# Engineering an antibody Fv against KhpA

The target is the bacterial RNA-binding protein KhpA.

Target sequence: MAVTDAVELIVKMLVKYPEDVGIQVNSFEPEEEDLSQLDISLQVHPDDRGRVIGRRGKTINALRTVIKAAAVKSQQRINIEVLDN

Starting Fv, with heavy (HC) and light (LC) chains each numbered sequentially: VH: EVQLVESGAEVKKPGASVKVSCKASGYTFTRFLIHWVRQAPGQRLEWMGWIHVKYPYKKYSQKFQDRVTITRDTSASTAYMELSSLRSEDTAIYYCAREKRQEIIFSGKRYLQYEMYWGQGTLVTVSS VL: QSALTQPASVSGSPGQSITISCTGTSSDVGKFHGVSWFQQHPGKAPKLMLYDVSKRQSGVSSRFSGSKSGNTASLTISGLQAEDEADYYCSSLTASFRWVFGGGTKLTVL

Folding the sequences together gives this model.
């Protein structure tokens, strides 16, 4: 199960409009490291942004924590942001 | 729309340095690579290097690594290429190019979005 | 030294099909990002035509198609037109993330 599959699953479970969930992934592998860099950008329905971010960012930070922990096993560095729109 | 606007043409003497700028607009500057590619008159394209703007990782061509420096200024959305110890054979058009490689996941579908946009080119002439 | 070899020139008549080859000296052709093809008219910046071997950039005619077999990628232009006369470059990203161009192929439409 790829890390991006986990992100998609969790975000779809958090939102009212799972059919509007979009994920943009930019990956990069620096030559001198065996770790890949994944920049994950989440687009959700405007009414769902607050649900994904959570009060004081607690929900999005919990997502970041879980996904980053999973990414250590797969040798990936993770950045996650929620797009404005 | 994506635009890359390079600085104007330059005339230099052998031994000098040149710094070409590439101002980007129409996209999030920090997300993608900027390449520098040159083309001497009547000759092939030569890749010089790239920079990833956000994680300022760089890669230089082995041919140019001793003389080229690629930098960026994120507040100005501008990338720079500096070539030192110029020789007459460095006379060329210098291009910046933005490479976008992004996977999109939407409604259970996955596809690659790939784009390459080029600046207009900057002529650098090296003559004695 | 280029890792990608192209013929120096090819020619064809209007309406015909032509093929331009791009051969790697190692397995890096198409292994990491696939092969891209650029068209360049005199005095202009290159234009992306194909990426990932066979995928056309938006706005590129279906007359342009791509394929790969082993370490050789091919660009095919069908229904050749005068405006197709240009230089064509293949490119690929090496295992060490260096961008490599082929030597270019001048296409002449007779």
């Amino acid at each position: 199960m790829a890390v991006t599959d986990a992100v998609e699953l969790i975000v779809k479970m958090l939102v009212k409009y799972p059919e509007d969930v979009g994920i943009q992934v930019n990956s990069f592998e620096p030559e001198e490291e065996d770790l890949s860099q994944l920049d994950i950008s989440l687009q959700v329905h405007p009414d769902d942004r607050g649900r994904v971010i959570g009060r004081r960012g607690k929900t999005i930070n919990a997502l970041r924590t879980v996904i980053k922990a999973a990414a250590v096993k797969s040798q990936q560095r993770i950045n996650i942001e929620v797009l404005d729109n | 729309e994506v635009q890359l606007v390079e600085s104007g043409a330059e005339v230099k003497k052998p031994g000098a340095s040149v710094k070409v700028s590439c101002k980007a607009s129409g996209y999030t500057f920090t997300r993608f690579l900027i390449h520098w590619v040159r083309q001497a008159p009547g000759q092939r394209l030569e890749w010089m290097g790239w920079i990833h703007v956000k994680y300022p990782y760089k890669k230089y061509s082995q041919k140019f690594q001793d003389r080229v420096t690629i930098t960026r200024d994120t507040s100005a959305s501008t990338a720079y290429m500096e070539l030192s110890s110029l020789r007459s054979e460095d006379t060329a058009i210098y291009y910046c190019a933005r490479e976008k490689r992004q996977e999109i996941i939407f409604s259970g579908k996955r596809y690659l979005q790939y784009e390459m946009y080029w600046g207009q080119g900057t002529l650098v002439t090296v003559s004695s | 030294q280029s890792a990608l070899t192209q013929p120096a020139s090819v020619s064809g008549s209007p309406g015909q099909s032509i093929t331009i080859s791009c051969t790697g000296t190692s397995s890096d052709v198409g292994k990491f990002h696939g092969v891209s093809w650029f068209q360049q008219h005199p005095g202009k910046a290159p234009k992306l035509m194909l990426y990932d071997v066979s995928k056309r950039q938006s706005g590129v005619s279906s007359r342009f198609s791509g394929s790969k077999s082993g370490n050789t990628a091919s660009l095919t232009i069908s229904g050749l037109q005068a405006e197709d006369e240009a230089d064509y470059y293949c490119s690929s990203l090496t295992a060490s993330f260096r961008w490599v161009f082929g030597g270019g192929t001048k296409l002449t439409v007779l």

All structures and mutation effects described here come from computational prediction, not from measurement.

## The CDR-H3 strand and CDR-L3

The first mutant has aspartate in place of HC Ile105, which lies against target Ile23 and shares a backbone hydrogen bond with it. (Residues without an HC or LC label belong to KhpA.) Predicted affinity falls sharply, and the starting design is kept. The mutant cannot be placed reliably on the target, but a likely problem is the cost of burying a charge against a nonpolar side chain.

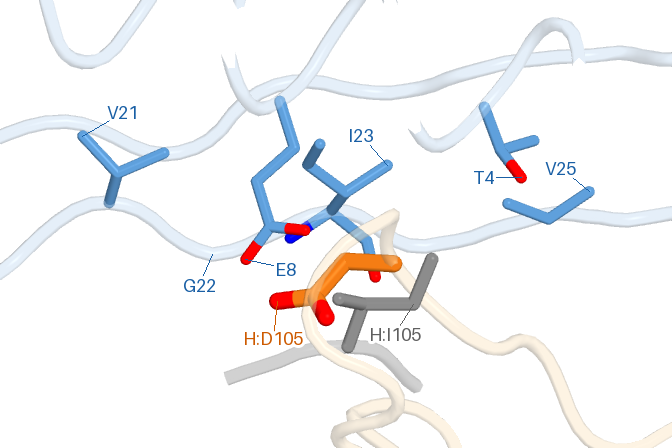
Aspartate (orange) in place of HC Ile105 (gray), overlaid on the earlier pose near target Val21, Ile23 and Val25 (blue). The close-ups each come from a single predicted structure, whose polar contacts are dashed; the text follows the consensus of the predictions, so the two can differ.

Next comes tyrosine in place of LC Arg98, a CDR-L3 residue with no consistent target contact. Computed binding is essentially unchanged, and the mutation is not retained. The tyrosine finds no steady partner either, which may explain the indifference, although HC Arg31 gains a hydrogen bond to Ser41 and HC Ile105 meets Thr4.

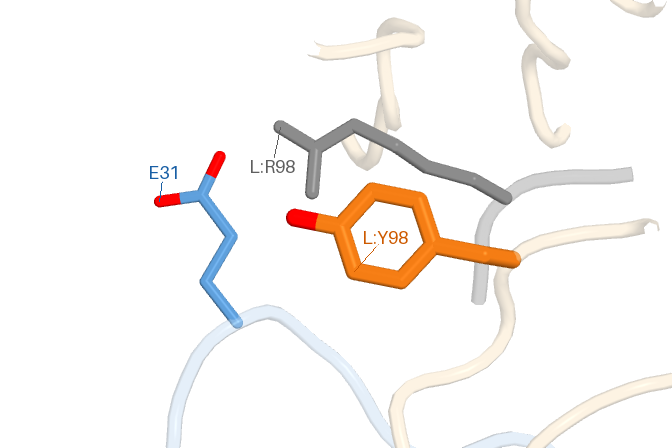
Tyrosine in place of LC Arg98, with target Glu31.

One position earlier, a mutant carries tyrosine in place of LC Phe97, which rests on Glu29. It ranks better and becomes the best design so far. The new ring contacts both Phe28 and Glu29, and the tyrosine hydrogen-bonds to the Glu29 backbone. Elsewhere, HC Leu33 reaches Phe28, while HC Tyr57 loses its hydrogen bond to Arg77. The hydroxyl probably adds a polar anchor without sacrificing aromatic packing.

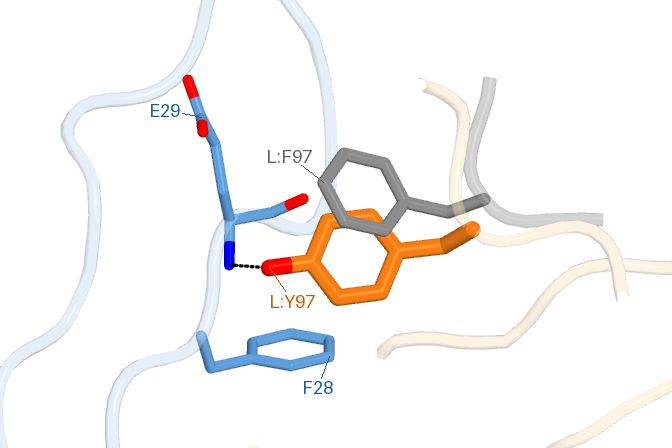
Tyrosine in place of LC Phe97, with target Phe28 and Glu29.

## The heavy-chain loops across the target's sheet

Four mutations now arrive together: tyrosine in place of HC Arg31, proline in place of HC Tyr55, phenylalanine in place of HC Tyr57 and arginine in place of HC Gln102. In order, the original residues contact Gln24; Gln37 and Asp39; Phe28 and Pro30; and Gln24 and Asn26. The modelled interaction gets much weaker, and no dependable pose emerges. Three hydrogen-bonding residues are replaced and proline may distort CDR-H2, but no single cause can be isolated.

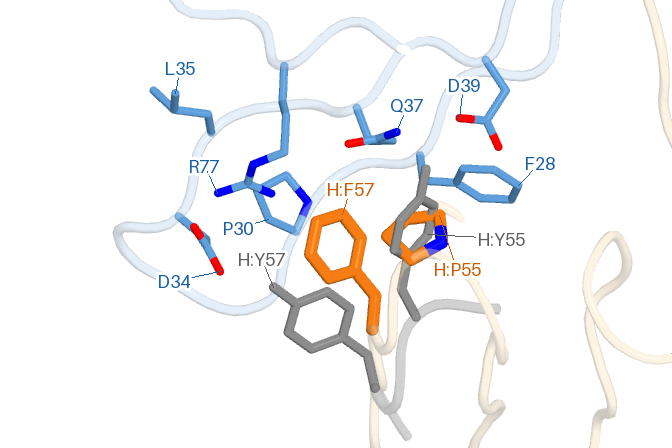
Phenylalanine in place of HC Tyr57 and proline in place of HC Tyr55, with target Phe28, Pro30, Gln37 and Asp39.

Another mutant combines arginine in place of HC Tyr55, leucine in place of HC Ile105 and serine in place of HC Phe106. The tyrosine hydrogen-bonds to Gln37 and Asp39, the isoleucine touches Glu8 and Ile23, and the phenylalanine covers Asp20 and Val21. Computed binding goes down steeply. Arginine forms a salt bridge with Asp39, and leucine keeps the backbone bond to Ile23 while leaning on Thr4, but serine only grazes Glu8 and Val21. New charge pairing apparently cannot make up for the lost packing.

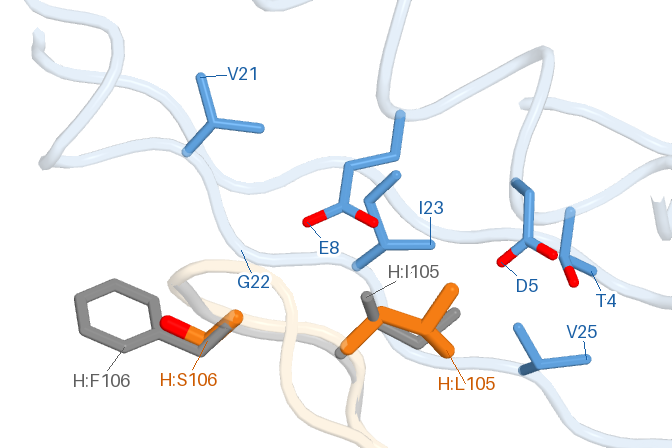
Leucine in place of HC Ile105 and serine in place of HC Phe106, with target Thr4, Glu8, Val21 and Ile23.

Glycine in place of HC Arg31 removes a CDR-H1 side chain that hydrogen-bonds to Gln24. Predicted affinity holds about level, and arginine stays. Glycine merely brushes Asn26, and HC Gln102 loses its hydrogen bonds to Gln24 and Asn26, while the HC Arg101 backbone gains one to Asn26. This polar network seems able to rearrange at little cost.

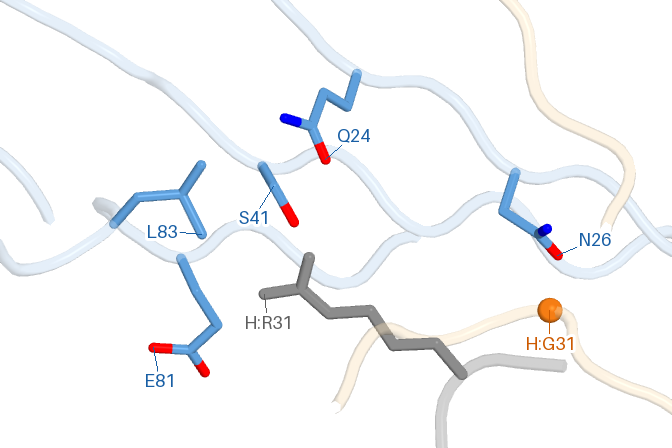
Glycine in place of HC Arg31, with target Gln24, Asn26 and Glu81.

The following mutant has tyrosine in place of HC Trp50, valine in place of HC Tyr57, serine in place of HC Ile104 and asparagine in place of HC Arg110. Both original aromatics press on Phe28, with HC Tyr57 also on Pro30. The isoleucine lies on Gln24, and the arginine engages Thr4 and Asp5. The mutant ranks far worse. Its placement is too uncertain for contacts to be read, though shrinking three packing side chains while removing a salt bridge plausibly loosens several anchors at once.

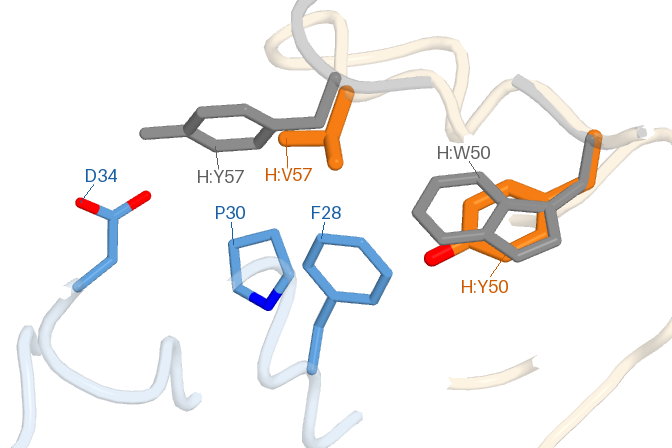
Valine in place of HC Tyr57 and tyrosine in place of HC Trp50, overlaid on the earlier pose near target Phe28 and Pro30.

## The target's first helix and the interface rim

Lysine in place of HC Arg110 alters a residue that hydrogen-bonds to Thr4 and forms a salt bridge with Asp5. The modelled interaction is about as strong as before, and the mutation is set aside. Lysine keeps only the salt bridge, suggesting that positive charge matters more here than the bond to Thr4.

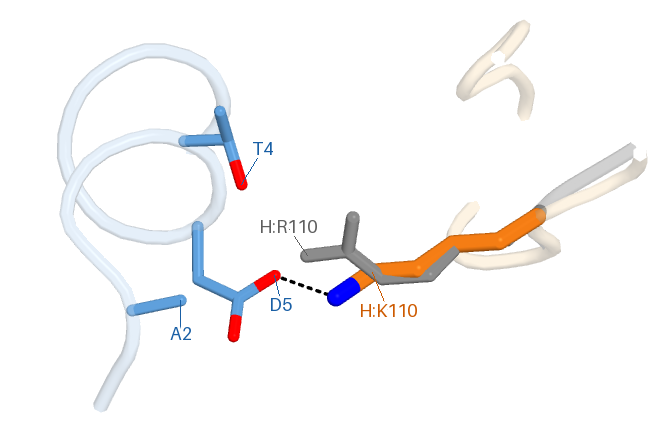
Lysine in place of HC Arg110, with target Thr4 and Asp5.

The next mutant changes four residues that lack steady target contacts, with proline in place of HC Val53, threonine in place of HC Tyr111, glycine in place of LC Phe32 and serine in place of LC Ala95. Computed binding goes up, and all four enter the best design so far. The serine lightly touches Glu32, the other three still lack steady contacts, and HC Tyr57 regains its hydrogen bond to Arg77. These contacts explain little; an indirect effect on loop shape is possible.

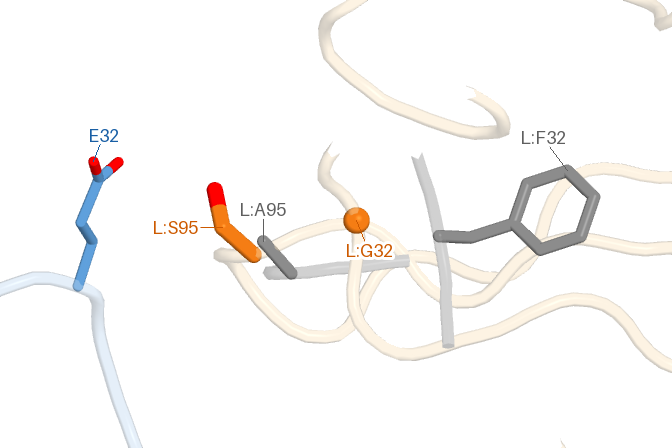
Serine in place of LC Ala95 and glycine in place of LC Phe32, with target Glu32.

On this background come lysine in place of HC Arg31, proline in place of HC Arg110 and valine in place of LC Ser96. The first arginine bonds to Gln24 and the second to Thr4 and Asp5, while the serine has no regular partner. Predicted affinity falls. Lysine hydrogen-bonds to Gln24 and Ser41, but neither proline nor valine engages the target. The CDR-H3 backbone gains bonds to Glu8 as HC Ile105 loses its packing against Ile23, so a shifted loop and the missing salt bridge are plausible causes.

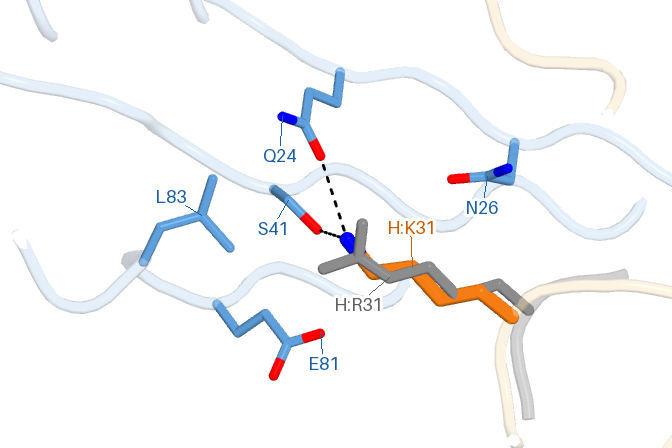
Lysine in place of HC Arg31, with target Gln24 and Ser41.

A further mutant has histidine in place of HC Tyr55, isoleucine in place of HC Phe106 and glutamate in place of HC Arg110. The originals contact Gln37 and Asp39, Asp20 and Val21, and Thr4 and Asp5, respectively. The modelled interaction weakens greatly. Histidine keeps a hydrogen bond to Asp39 and packs broadly, but isoleucine only skims the surface around Val21. Glutamate makes no steady contact and may be repelled by Asp5. The salt bridges from HC Lys54 to Asp39 and HC Lys59 to Glu31 also vanish, so the damage probably has several sources.

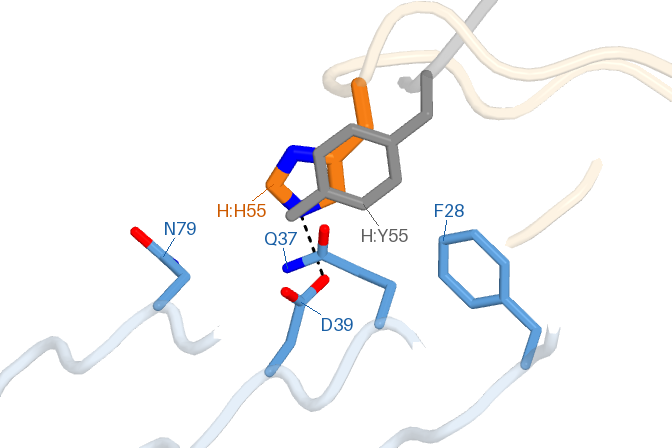
Histidine in place of HC Tyr55, with target Phe28, Gln37, Asp39 and Asn79.

## The target's Phe28 and Asp20 patches

Methionine in place of HC His52 is next combined with threonine in place of HC Arg101 and phenylalanine in place of HC Glu103. The histidine sits against Phe28, the arginine grazes Val25 and Asn26, and the glutamate pairs its backbone with that of Val25. This mutant ranks far worse. Methionine still meets Phe28, threonine brushes Asn26 and the backbone pairing survives, so local contacts do not explain the drop. Losses elsewhere may contribute: HC Leu33 leaves Phe28, and the salt bridges to Asp39 and Glu31 break, although HC Lys54 finds Glu81.

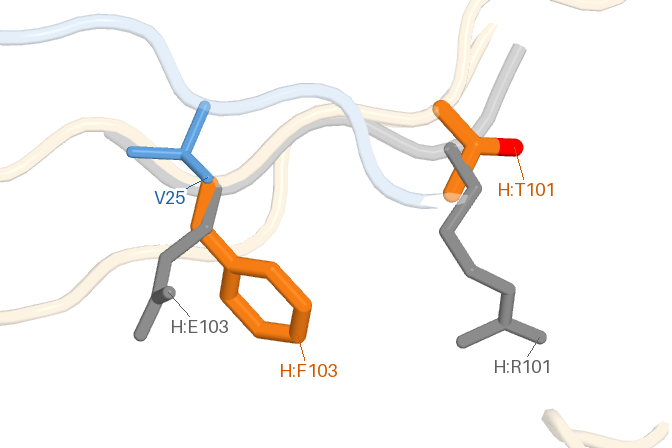
Phenylalanine in place of HC Glu103 and threonine in place of HC Arg101, with target Val25.

Another combination places lysine in place of HC Arg31, arginine in place of HC Ser107 and threonine in place of LC Leu93. Beforehand, HC Arg31 hydrogen-bonds to Gln24, the serine just reaches Glu19 and Val21, and the leucine has no stable contact. Predicted affinity rises, making this the best design so far. Lysine preserves the Gln24 bond and threonine remains uninvolved, while HC Arg107 hydrogen-bonds to the Glu19 backbone and forms a salt bridge with Asp20. A long cationic side chain suits this acidic patch, though its contribution is not tested alone.

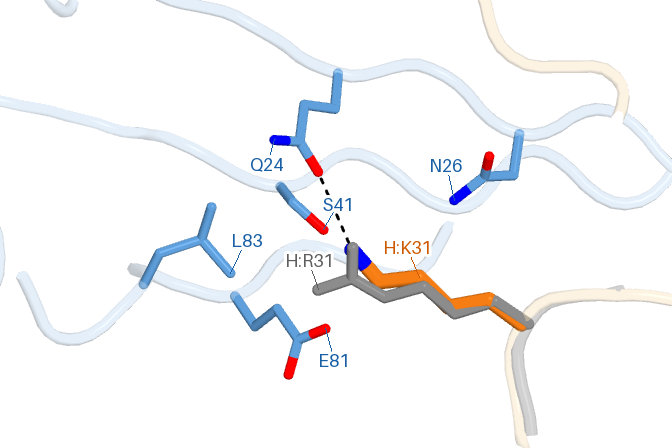
Lysine in place of HC Arg31, with target Gln24, Asn26 and Glu81.

The next mutant carries isoleucine in place of HC Leu33, serine in place of HC Tyr55, leucine in place of HC Arg101 and tyrosine in place of HC Phe106. In order, the originals touch Phe28; Gln37 and Asp39; Val25 and Asn26, faintly; and Asp20 and Val21. Computed binding goes down markedly. The two CDR-H3 replacements keep their predecessors' contacts, but isoleucine loses Phe28, serine scarcely reaches Gln37, and HC Lys54 parts from Asp39. A poorer grip on the target's sheet is the likely reason.

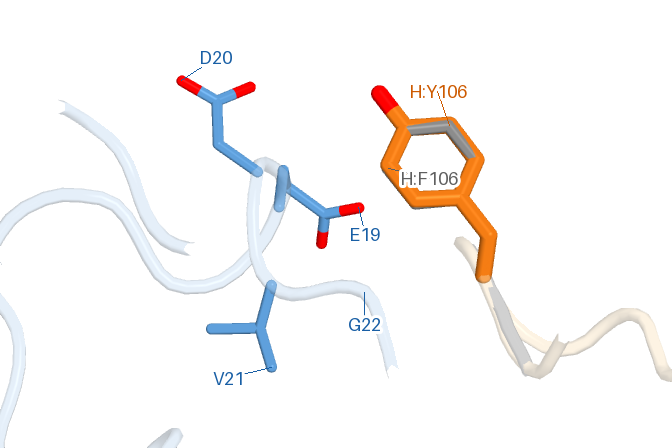
Tyrosine in place of HC Phe106, with target Asp20 and Val21.

Aspartate in place of HC Tyr57 changes a residue that lies across Phe28 and Pro30 and hydrogen-bonds to Arg77. The modelled interaction gets weaker. Aspartate still touches both nonpolar residues and even forms a salt bridge with Arg77. A small charged group probably covers these rings less well than tyrosine, and it is costly to strip of water.

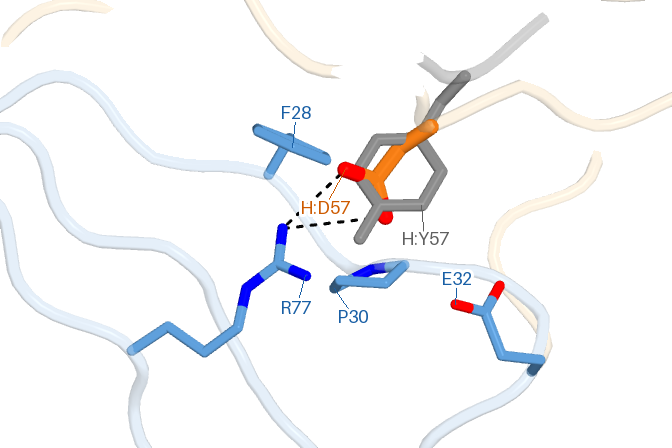
Aspartate in place of HC Tyr57, with target Phe28, Pro30 and Arg77.

Isoleucine in place of HC His52 then accompanies asparagine in place of both HC Phe106 and HC Arg107, and arginine in place of LC Ser95. The histidine contacts Phe28, the phenylalanine Asp20 and Val21, and HC Arg107 Glu19 and Asp20; the serine has no steady partner. Predicted affinity falls. HC Asn106 bonds to the Val21 backbone, HC Asn107 turns to Glu8 and Lys12, and LC Arg95 stays unengaged. Isoleucine still meets Phe28, but HC Leu33, HC Trp50 and HC Tyr57 all lose it. The new polar contacts seem not to repay the losses around Phe28 and Asp20.

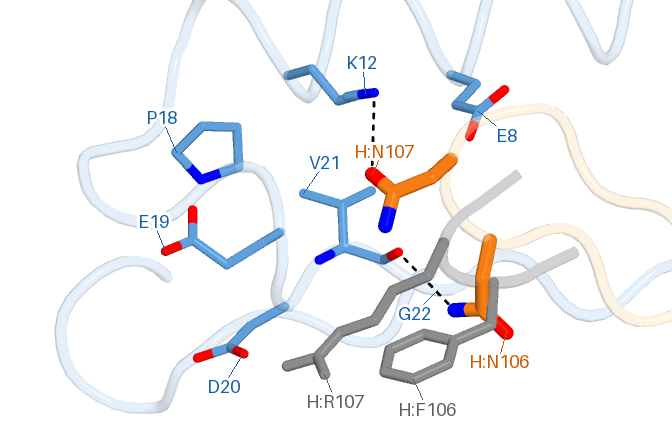
Asparagine in place of both HC Arg107 and HC Phe106, with target Glu8, Lys12, Asp20 and Val21.

## The whole interface

The best design overall ranks far better than the start and has a confidently predicted interface. Its new residues are HC Lys31, HC Pro53, HC Arg107, HC Thr111, LC Gly32, LC Thr93, LC Ser95 and LC Tyr97.

Final sequence: VH: EVQLVESGAEVKKPGASVKVSCKASGYTFTKFLIHWVRQAPGQRLEWMGWIHPKYPYKKYSQKFQDRVTITRDTSASTAYMELSSLRSEDTAIYYCAREKRQEIIFRGKRTLQYEMYWGQGTLVTVSS VL: QSALTQPASVSGSPGQSITISCTGTSSDVGKGHGVSWFQQHPGKAPKLMLYDVSKRQSGVSSRFSGSKSGNTASLTISGLQAEDEADYYCSSTTSSYRWVFGGGTKLTVL

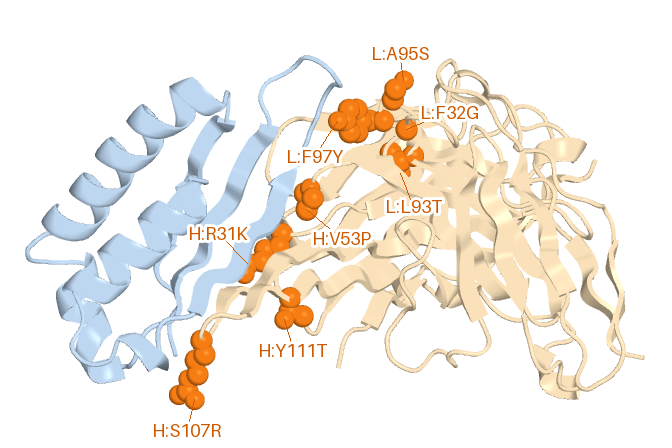
The final complex, with KhpA in pale blue, the Fv in pale orange and side chains that differ from the start as orange spheres.

The predictions favor a binder whose CDR-H3 backbone pairs with Ile23 and Val25, with nonpolar HC Ile105 beside Ile23 and an aromatic ring at HC 106 over Asp20 and Val21. They favor enclosing Phe28 with HC Leu33, HC Trp50, HC His52 and HC Tyr57. Tyrosine suits HC 55, HC 57 and LC 97, where it both packs and hydrogen-bonds.

Around this core, the preferred designs meet acidic residues with positive ones: HC Lys54 at Asp39, HC Lys59 at Glu31, HC Arg107 at Asp20, and arginine or lysine at HC 110 for Asp5. HC 31 and LC 98 appear more tolerant.

The predictions argue against aspartate at HC 105 or HC 57. On the less direct evidence of combined mutations, they also disfavor replacing HC Tyr55, removing the ring at HC 106 or losing the positive charge at HC 110. In these models, a new salt bridge does not pay for giving up an aromatic side chain at the interface.